# Editing a minibinder against bacteriophage lambda head decoration protein D

A proline, its ring set in a surface loop, is the most distinctive residue of the site considered here. The target is bacteriophage lambda head decoration protein D, from Actinomycetes, and the binder is a helical protein of 90 residues.

Target sequence: MEGIAQTRTEYGSGNRRWLGDLHGLNSTEGGTLNGALFPAGTFPDGLVRSGTDLGRVTASGLLGPYDNAATDGRQTCVGHLVSDQVVTATSRNDAALLNHGAVVRTYLPTGSGHDAAAEADLPGIRYRNA

Starting binder: SRLEREVEELIRELKRYARENPKYRYYFDGWVKQLRVLLREYRRLKSSPSASERELRRAREDLAQSLSVYRTYFRRYKKKIREEREKASQ

Predicted structure:
């Protein structure tokens, strides 16, 4: 258990420089990633990086990548993925997402999907540049 | 079914775009691979006399949601490709 938890913390945590305030981690929201929603290539080797903007599919309640052009509910950003997750086409990954606190947008990962519309969706987060 | 036909049509379009746009082939080929995994699983369960309604429903929902997601990404890449071609023609 502890070795798996340490691996989750270190290996699966990813780069968290995008976190502007560690206090937001005390009350993160839980959710489930639907791996079928994360296109290969955009998410190489199924890696969904810490900081990735997430949207919820209204019909299923499952999380996929935020996309302002979506029409299934993912056009509304519901938070930032806290820890790296590895998905497959059929996987379900329980994950934490940050929806309040502070974020340094400069450090969000390449491919996060982040844009100004996502920031408007998350009024509980203070965004800044590094 | 209509879902299967729409998925097959998307796969055909992705393969055509991958062939015509080598710069983006990595993405489109990867999407084809993922869609085929989901399509194969759905078809397997649909034709199985022992598959539960829940298993089949989940597989259908995953395929349909994946179709919706990939159409959105594909539209974005088609826009990128169109814009790049317009710049190259200037």
């Amino acid at each position: 258990m502890e070795g798996i938890a340490q691996t989750r913390t270190e290996y699966g945590s990813g780069n968290r420089r995008w976190l502007g305030d560690l206090h937001g981690l005390n009350s993160t929201e839980g959710g489930t990633l639907n791996g079928a929603l994360f296109p290969a290539g955009t998410f190489p080797d199924g890696l969904v990086r810490s900081g990735t903007d997430l949207g919820r599919v209204t019909a299923s309640g499952l999380l996929g990548p935020y996309d302002n052009a979506a029409t299934d509910g993912r056009q509304t950003c519901v938070g930032h993925l806290v820890s790296d997750q590895v998905v497959t086409a059929t996987s379900r990954n329980d994950a934490a997402l940050l929806n309040h606190g502070a974020v340094v947008r400069t450090y969000l990962p390449t491919g996060s999907g982040h844009d100004a519309a996502a920031e408007a969706d998350l009024p509980g987060i203070r965004y800044r540049n590094a | 079914s209509r879902l299967e036909r729409e998925v097959e049509e998307l796969i055909r379009e992705l393969k055509r775009y991958a062939r015509e746009n080598p710069k983006y082939r990595y993405y489109f080929d990867g999407w084809v691979k993922q869609l085929r995994v989901l399509l194969r699983e759905y078809r397997r369960l649909k034709s199985s006399p022992s598959a539960s309604e829940r298993e089949l429903r989940r597989a259908r929902e995953d395929l349909a949601q994946s179709l919706s997601v990939y159409r959105t990404y594909f539209r974005r890449y088609k826009k990128k490709i169109r814009e790049e071609r317009e710049k190259a023609s200037q």

All structures and outcomes here are computed, and none is measured in the laboratory. Each step edits the parent, the best design so far. The starting binder has no reliably predicted position on the target.

## Step 1: S66T

Binder S66, in helix 3, has no dependable contacts. What does adding a methyl group do?

Result: The variant is predicted to bind worse and is dropped. It too lacks a settled position, so contacts cannot explain the decline.

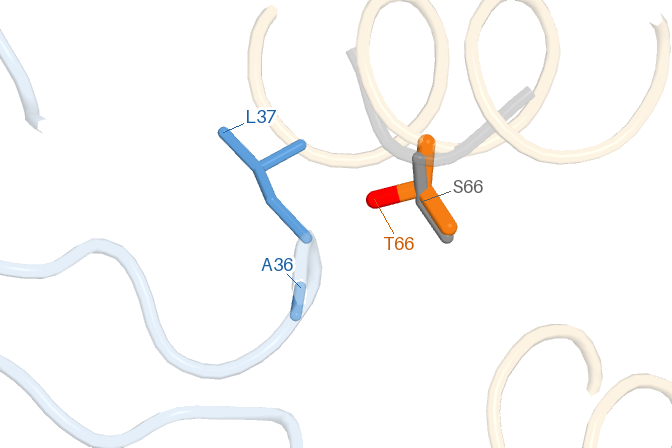
S66T near target A36 and L37, with the old side chain gray, the new one orange and target residues blue. Here and below, any dashes link polar atoms that lie close in one sampled model; the text counts only contacts that most of the models share.

## Step 2: S66L

How does a larger, nonpolar leucine fare in place of the same serine?

Result: Predicted binding is weaker, and S66 stays. Placement remains uncertain. Both replacements are bulkier than serine, so limited room is a possible reason.

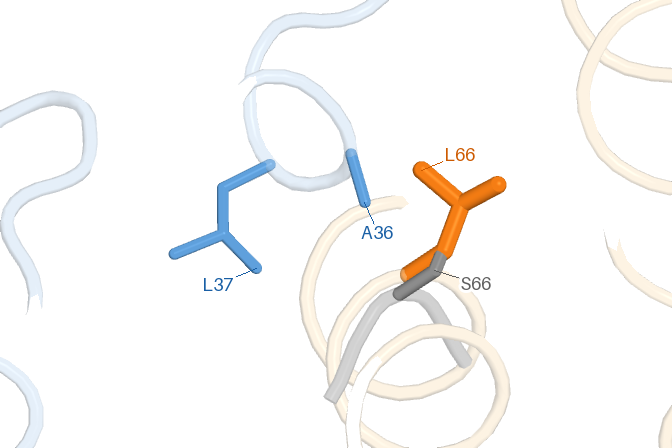
S66L near target A36 and L37.

## Step 3: Y70F

Binder Y70, also in helix 3, has no assignable partner. What follows from removing its hydroxyl?

Result: The variant comes out far ahead in the prediction and becomes the parent. The binder now has a defined position, with F70 against target P39. Proline's ring suits a nonpolar neighbour, and the hydroxyl may have been costly to bury.

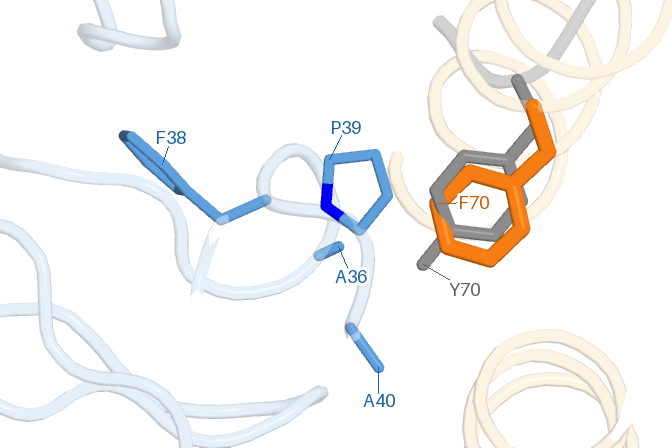
Y70F with target A36, F38, P39 and A40.

## Step 4: Q65E

Binder Q65, in helix 3, grazes target N34, L37, V57 and S60. Does a negative charge matter here?

Result: Predicted binding is about the same, so the parent stands. E65 rests against target L37, probably through its carbon stem, which glutamine also has.

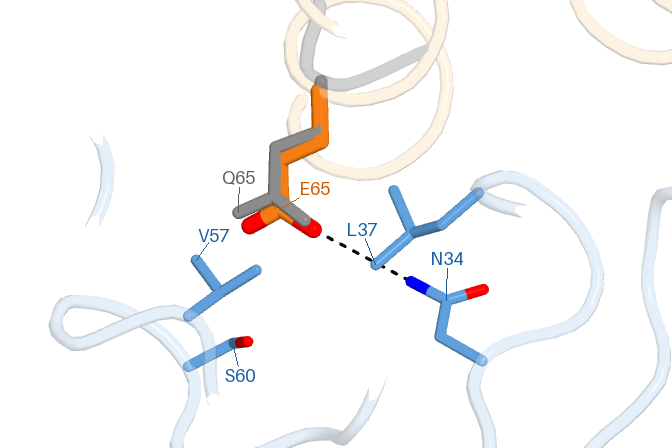
Q65E with target N34, L37, V57 and S60.

## Step 5: Y26N

Binder Y26, in helix 2, lies against target G41. What happens with a small, polar asparagine?

Result: This design is predicted to bind better, and N26 is carried forward. It makes no lasting contact with the target. The tyrosine seems dispensable, but the contacts do not explain the gain.

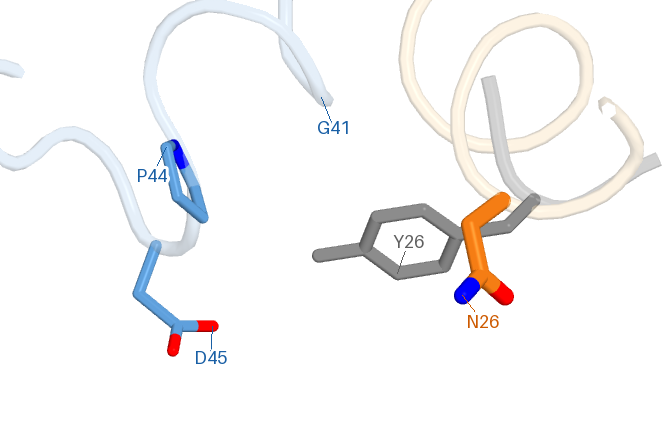
Y26N with target G41, P44 and D45.

## Step 6: D62N

Binder D62, in helix 3, hydrogen-bonds to target N34, touches A36 and forms a salt bridge with R92. How does its neutral counterpart compare?

Result: Predicted binding is much weaker, and D62 is kept. N62 still touches target A36 and hydrogen-bonds to R92, while binder Q65 takes over bonding to target N34. These neutral bonds apparently cannot replace the charge pair.

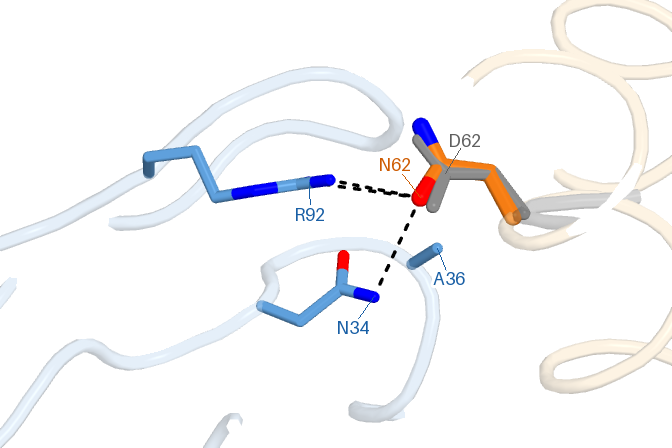
D62N with target N34, A36 and R92.

## Step 7: Q34N

Binder Q34, in helix 2, hydrogen-bonds to the backbone of target F38 and A40 and lies against P39 and A40. What if it is one carbon shorter?

Result: The edit falls far behind in the prediction and is discarded. The asparagine only brushes target F38, A40 and A89, and binder W31 loses its backbone bond and contact with target A40. The amide probably needs glutamine's reach.

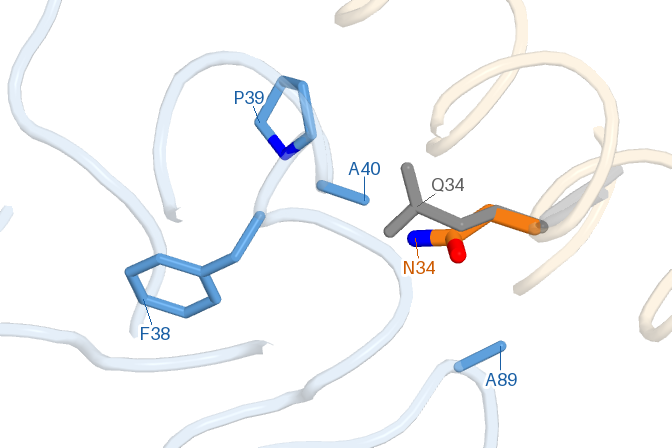
Q34N with target F38, P39, A40 and A89.

## Step 8: V37F

Binder V37, in helix 2, sits against target A89. How does an aromatic ring do there?

Result: The variant is predicted to bind much worse, so V37 remains. The binder loses its defined position, perhaps because the ring is too large for the space beside the target's alanine.

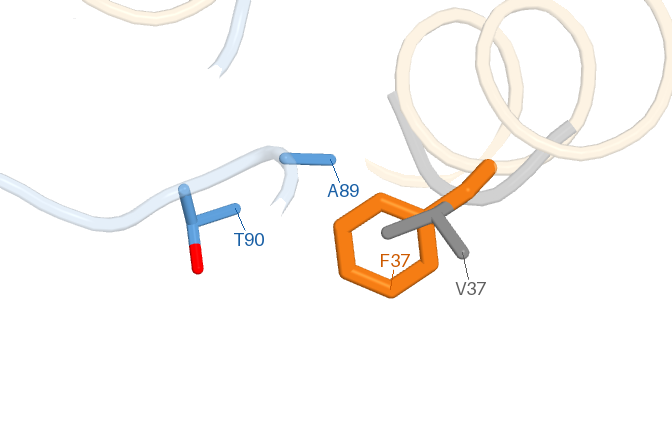
V37F with target A89 and T90.

## Step 9: Y27K and V37I

In helix 2, binder Y27 touches target G41, and V37 touches target A89. What do lysine and isoleucine do together?

Result: Predicted binding is far weaker, and neither edit is kept. K27 touches target G41 and bonds to its backbone, while I37 still meets A89. Binder W31 loses its hold on target A40, and binder Q34 trades contact with target P39 for A89. The helix may have shifted, but neither edit can be singled out.

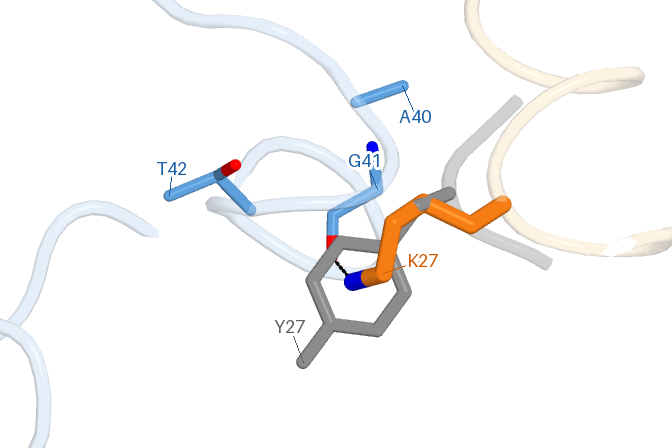
Y27K, made together with V37I, with target A40, G41 and T42.

## Step 10: R85K

Binder R85, late in helix 3, has no persistent target contact. Does exchanging one positive side chain for another register?

Result: The prediction is essentially level, and the parent is unchanged. K85 also stays clear of the target, as fits a conservative swap outside the interface.

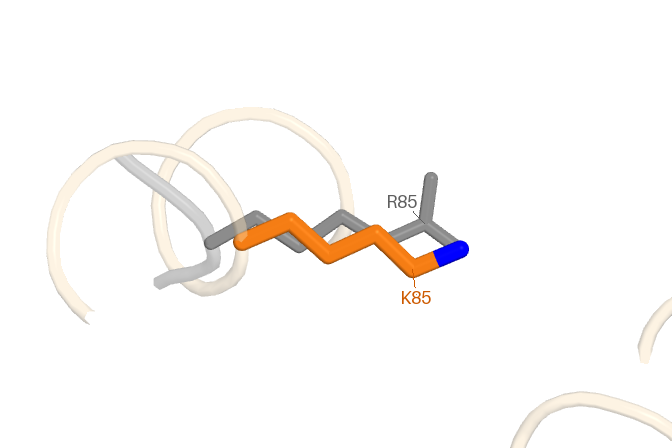
R85K, with no target residue close enough to be drawn.

## Step 11: Q65L

In the current parent, binder Q65 lightly touches target L37 and V57. How does leucine fare beside these nonpolar residues?

Result: It comes out behind in the prediction, and Q65 stays. L65 does nestle against both, so the contacts do not explain the loss. This partly polar edge of the site may suit a polar tip.

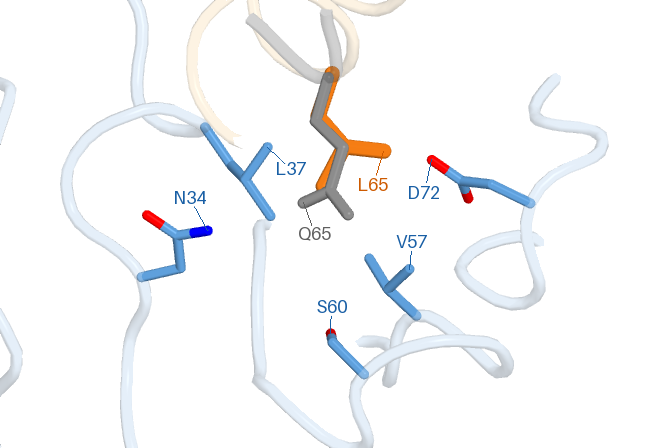
Q65L with target N34, L37, V57, S60 and D72.

## Step 12: R76Q

Binder R76, in helix 3, forms a salt bridge with target D67. What does a shorter, neutral glutamine do?

Result: Much weaker binding is predicted, and R76 is retained. Q76 has no lasting partner. Binder W31 also lets go of target A40, while binder Q34 gains contact with target A89. Losing the charge pair is the likeliest cause.

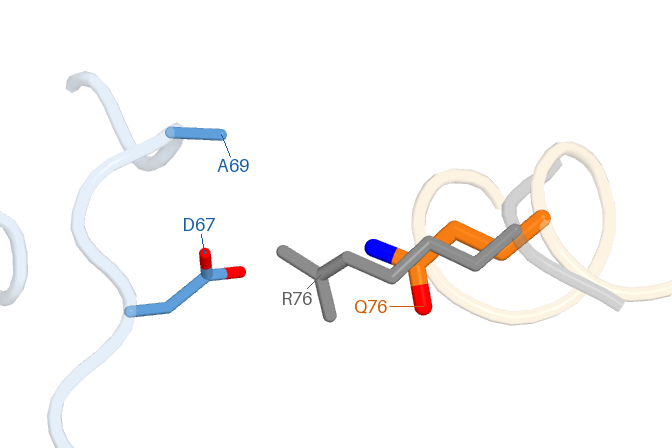
R76Q with target D67 and A69.

## Step 13: L38M and S66K

Binder L38, in helix 2, lies against target A36 and A89. Binder S66 now touches target A36 and hydrogen-bonds to its backbone. What happens when both are lengthened?

Result: The pair is predicted to bind far worse and is dropped. No reliable placement survives. Lysine could crowd target A36, as the earlier bulky replacements may have, but methionine's share is unknown.

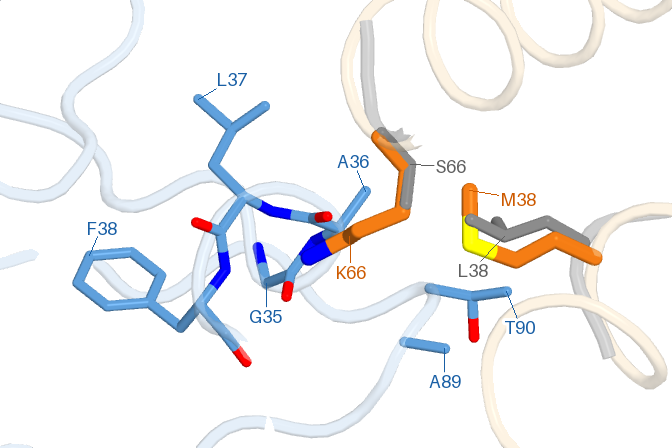
S66K and L38M laid onto the parent's pose, with target G35, A36, L37, F38, A89 and T90.

## Step 14: L38S

Binder L38 spans target A36 and A89. What if it alone changes, to a small, polar serine?

Result: The variant lands far behind in the prediction, leaving L38 in place. Its position is uncertain, plausibly because serine cannot cover the two methyl groups.

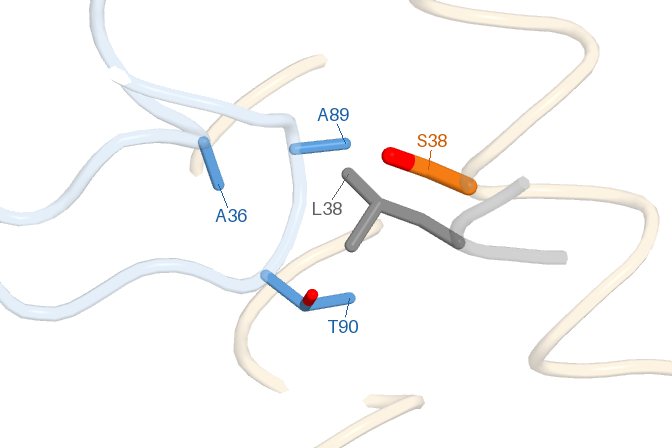
L38S with target A36, A89 and T90.

## Step 15: Q65E and F70V

Binder Q65 skims target L37 and V57, and binder F70 rests on target P39. How do glutamate and valine perform together?

Result: Predicted binding is stronger, and both edits enter the parent. V70 keeps the proline contact, and E65 meets target L37 despite the like charge of nearby D72. Binder W31 leaves target A40 to touch G41 and hydrogen-bond to T42. Binder Q34 gains a bond to the backbone of target G35, and binder Y27 loses target G41.

The smaller valine may let the helices settle differently. Q65E alone made little difference, but in an earlier parent, so the credit cannot be firmly assigned.

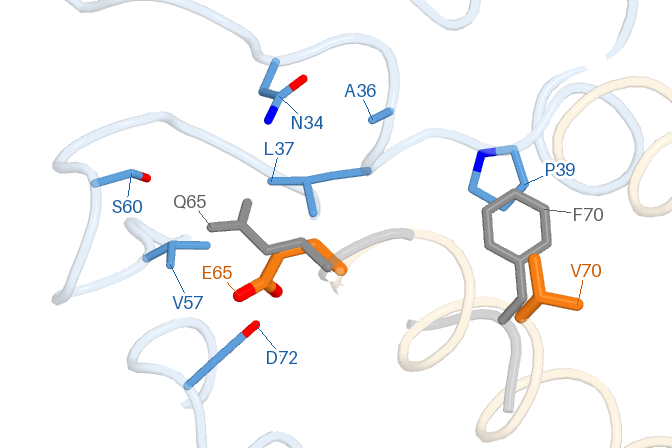
Q65E and F70V with target N34, A36, L37, P39, V57, S60 and D72.

## Step 16: L38F

Binder L38 still contacts target A36 and A89. How does a larger nonpolar side chain compare?

Result: Phenylalanine is predicted to bind much worse and is not kept. The binder again lacks a dependable position. Since serine also loses here, size and shape probably matter as well as nonpolar character.

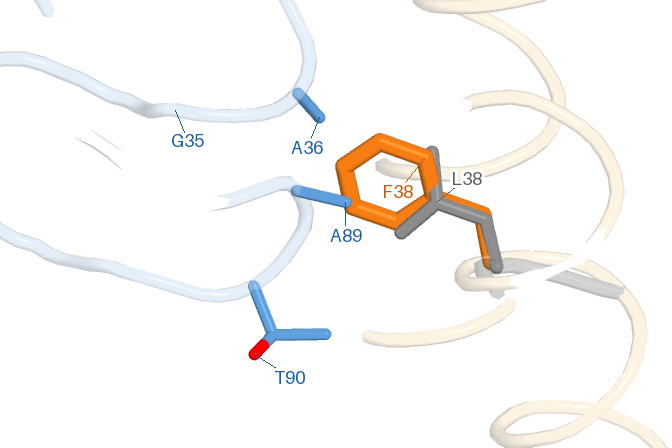
L38F laid onto the parent's pose, with target G35, A36, A89 and T90.

## The final design

The best design comes from step 15 and differs from the start by Y26N, Q65E and Y70V. It has a confidently modelled interface and is predicted to bind far better than the start.

Final binder: SRLEREVEELIRELKRYARENPKYRNYFDGWVKQLRVLLREYRRLKSSPSASERELRRAREDLAESLSVVRTYFRRYKKKIREEREKASQ

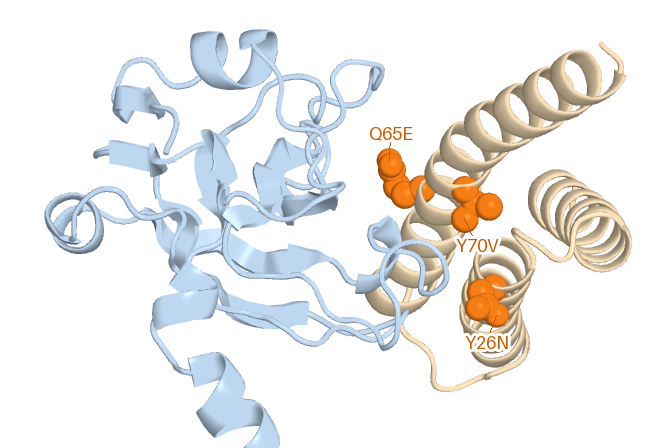
The whole final complex, with the target pale blue, the binder pale orange and side chains that differ from the start as orange spheres.

## What this target wants from a binder

The predictions favor nonpolar cover for target P39, with phenylalanine or, alongside E65, valine at binder position 70 rather than tyrosine. Binder W31, V69 and Y73 also surround that proline, though they go untested. Target A36 and A89 favor moderately sized aliphatic partners, binder L38 and V37. Avoid phenylalanine at either position and serine at 38.

Among polar contacts, the predictions favor binder Q34, long enough to reach the target backbone, and a small S66 bonded to the backbone of target A36. They also favor keeping the salt bridges from binder D62 to target R92 and from binder R76 to target D67, so avoid neutralizing either. At the margins, binder position 65 does better with glutamine or glutamate than leucine, 26 prefers asparagine to tyrosine, and 85 accepts arginine or lysine.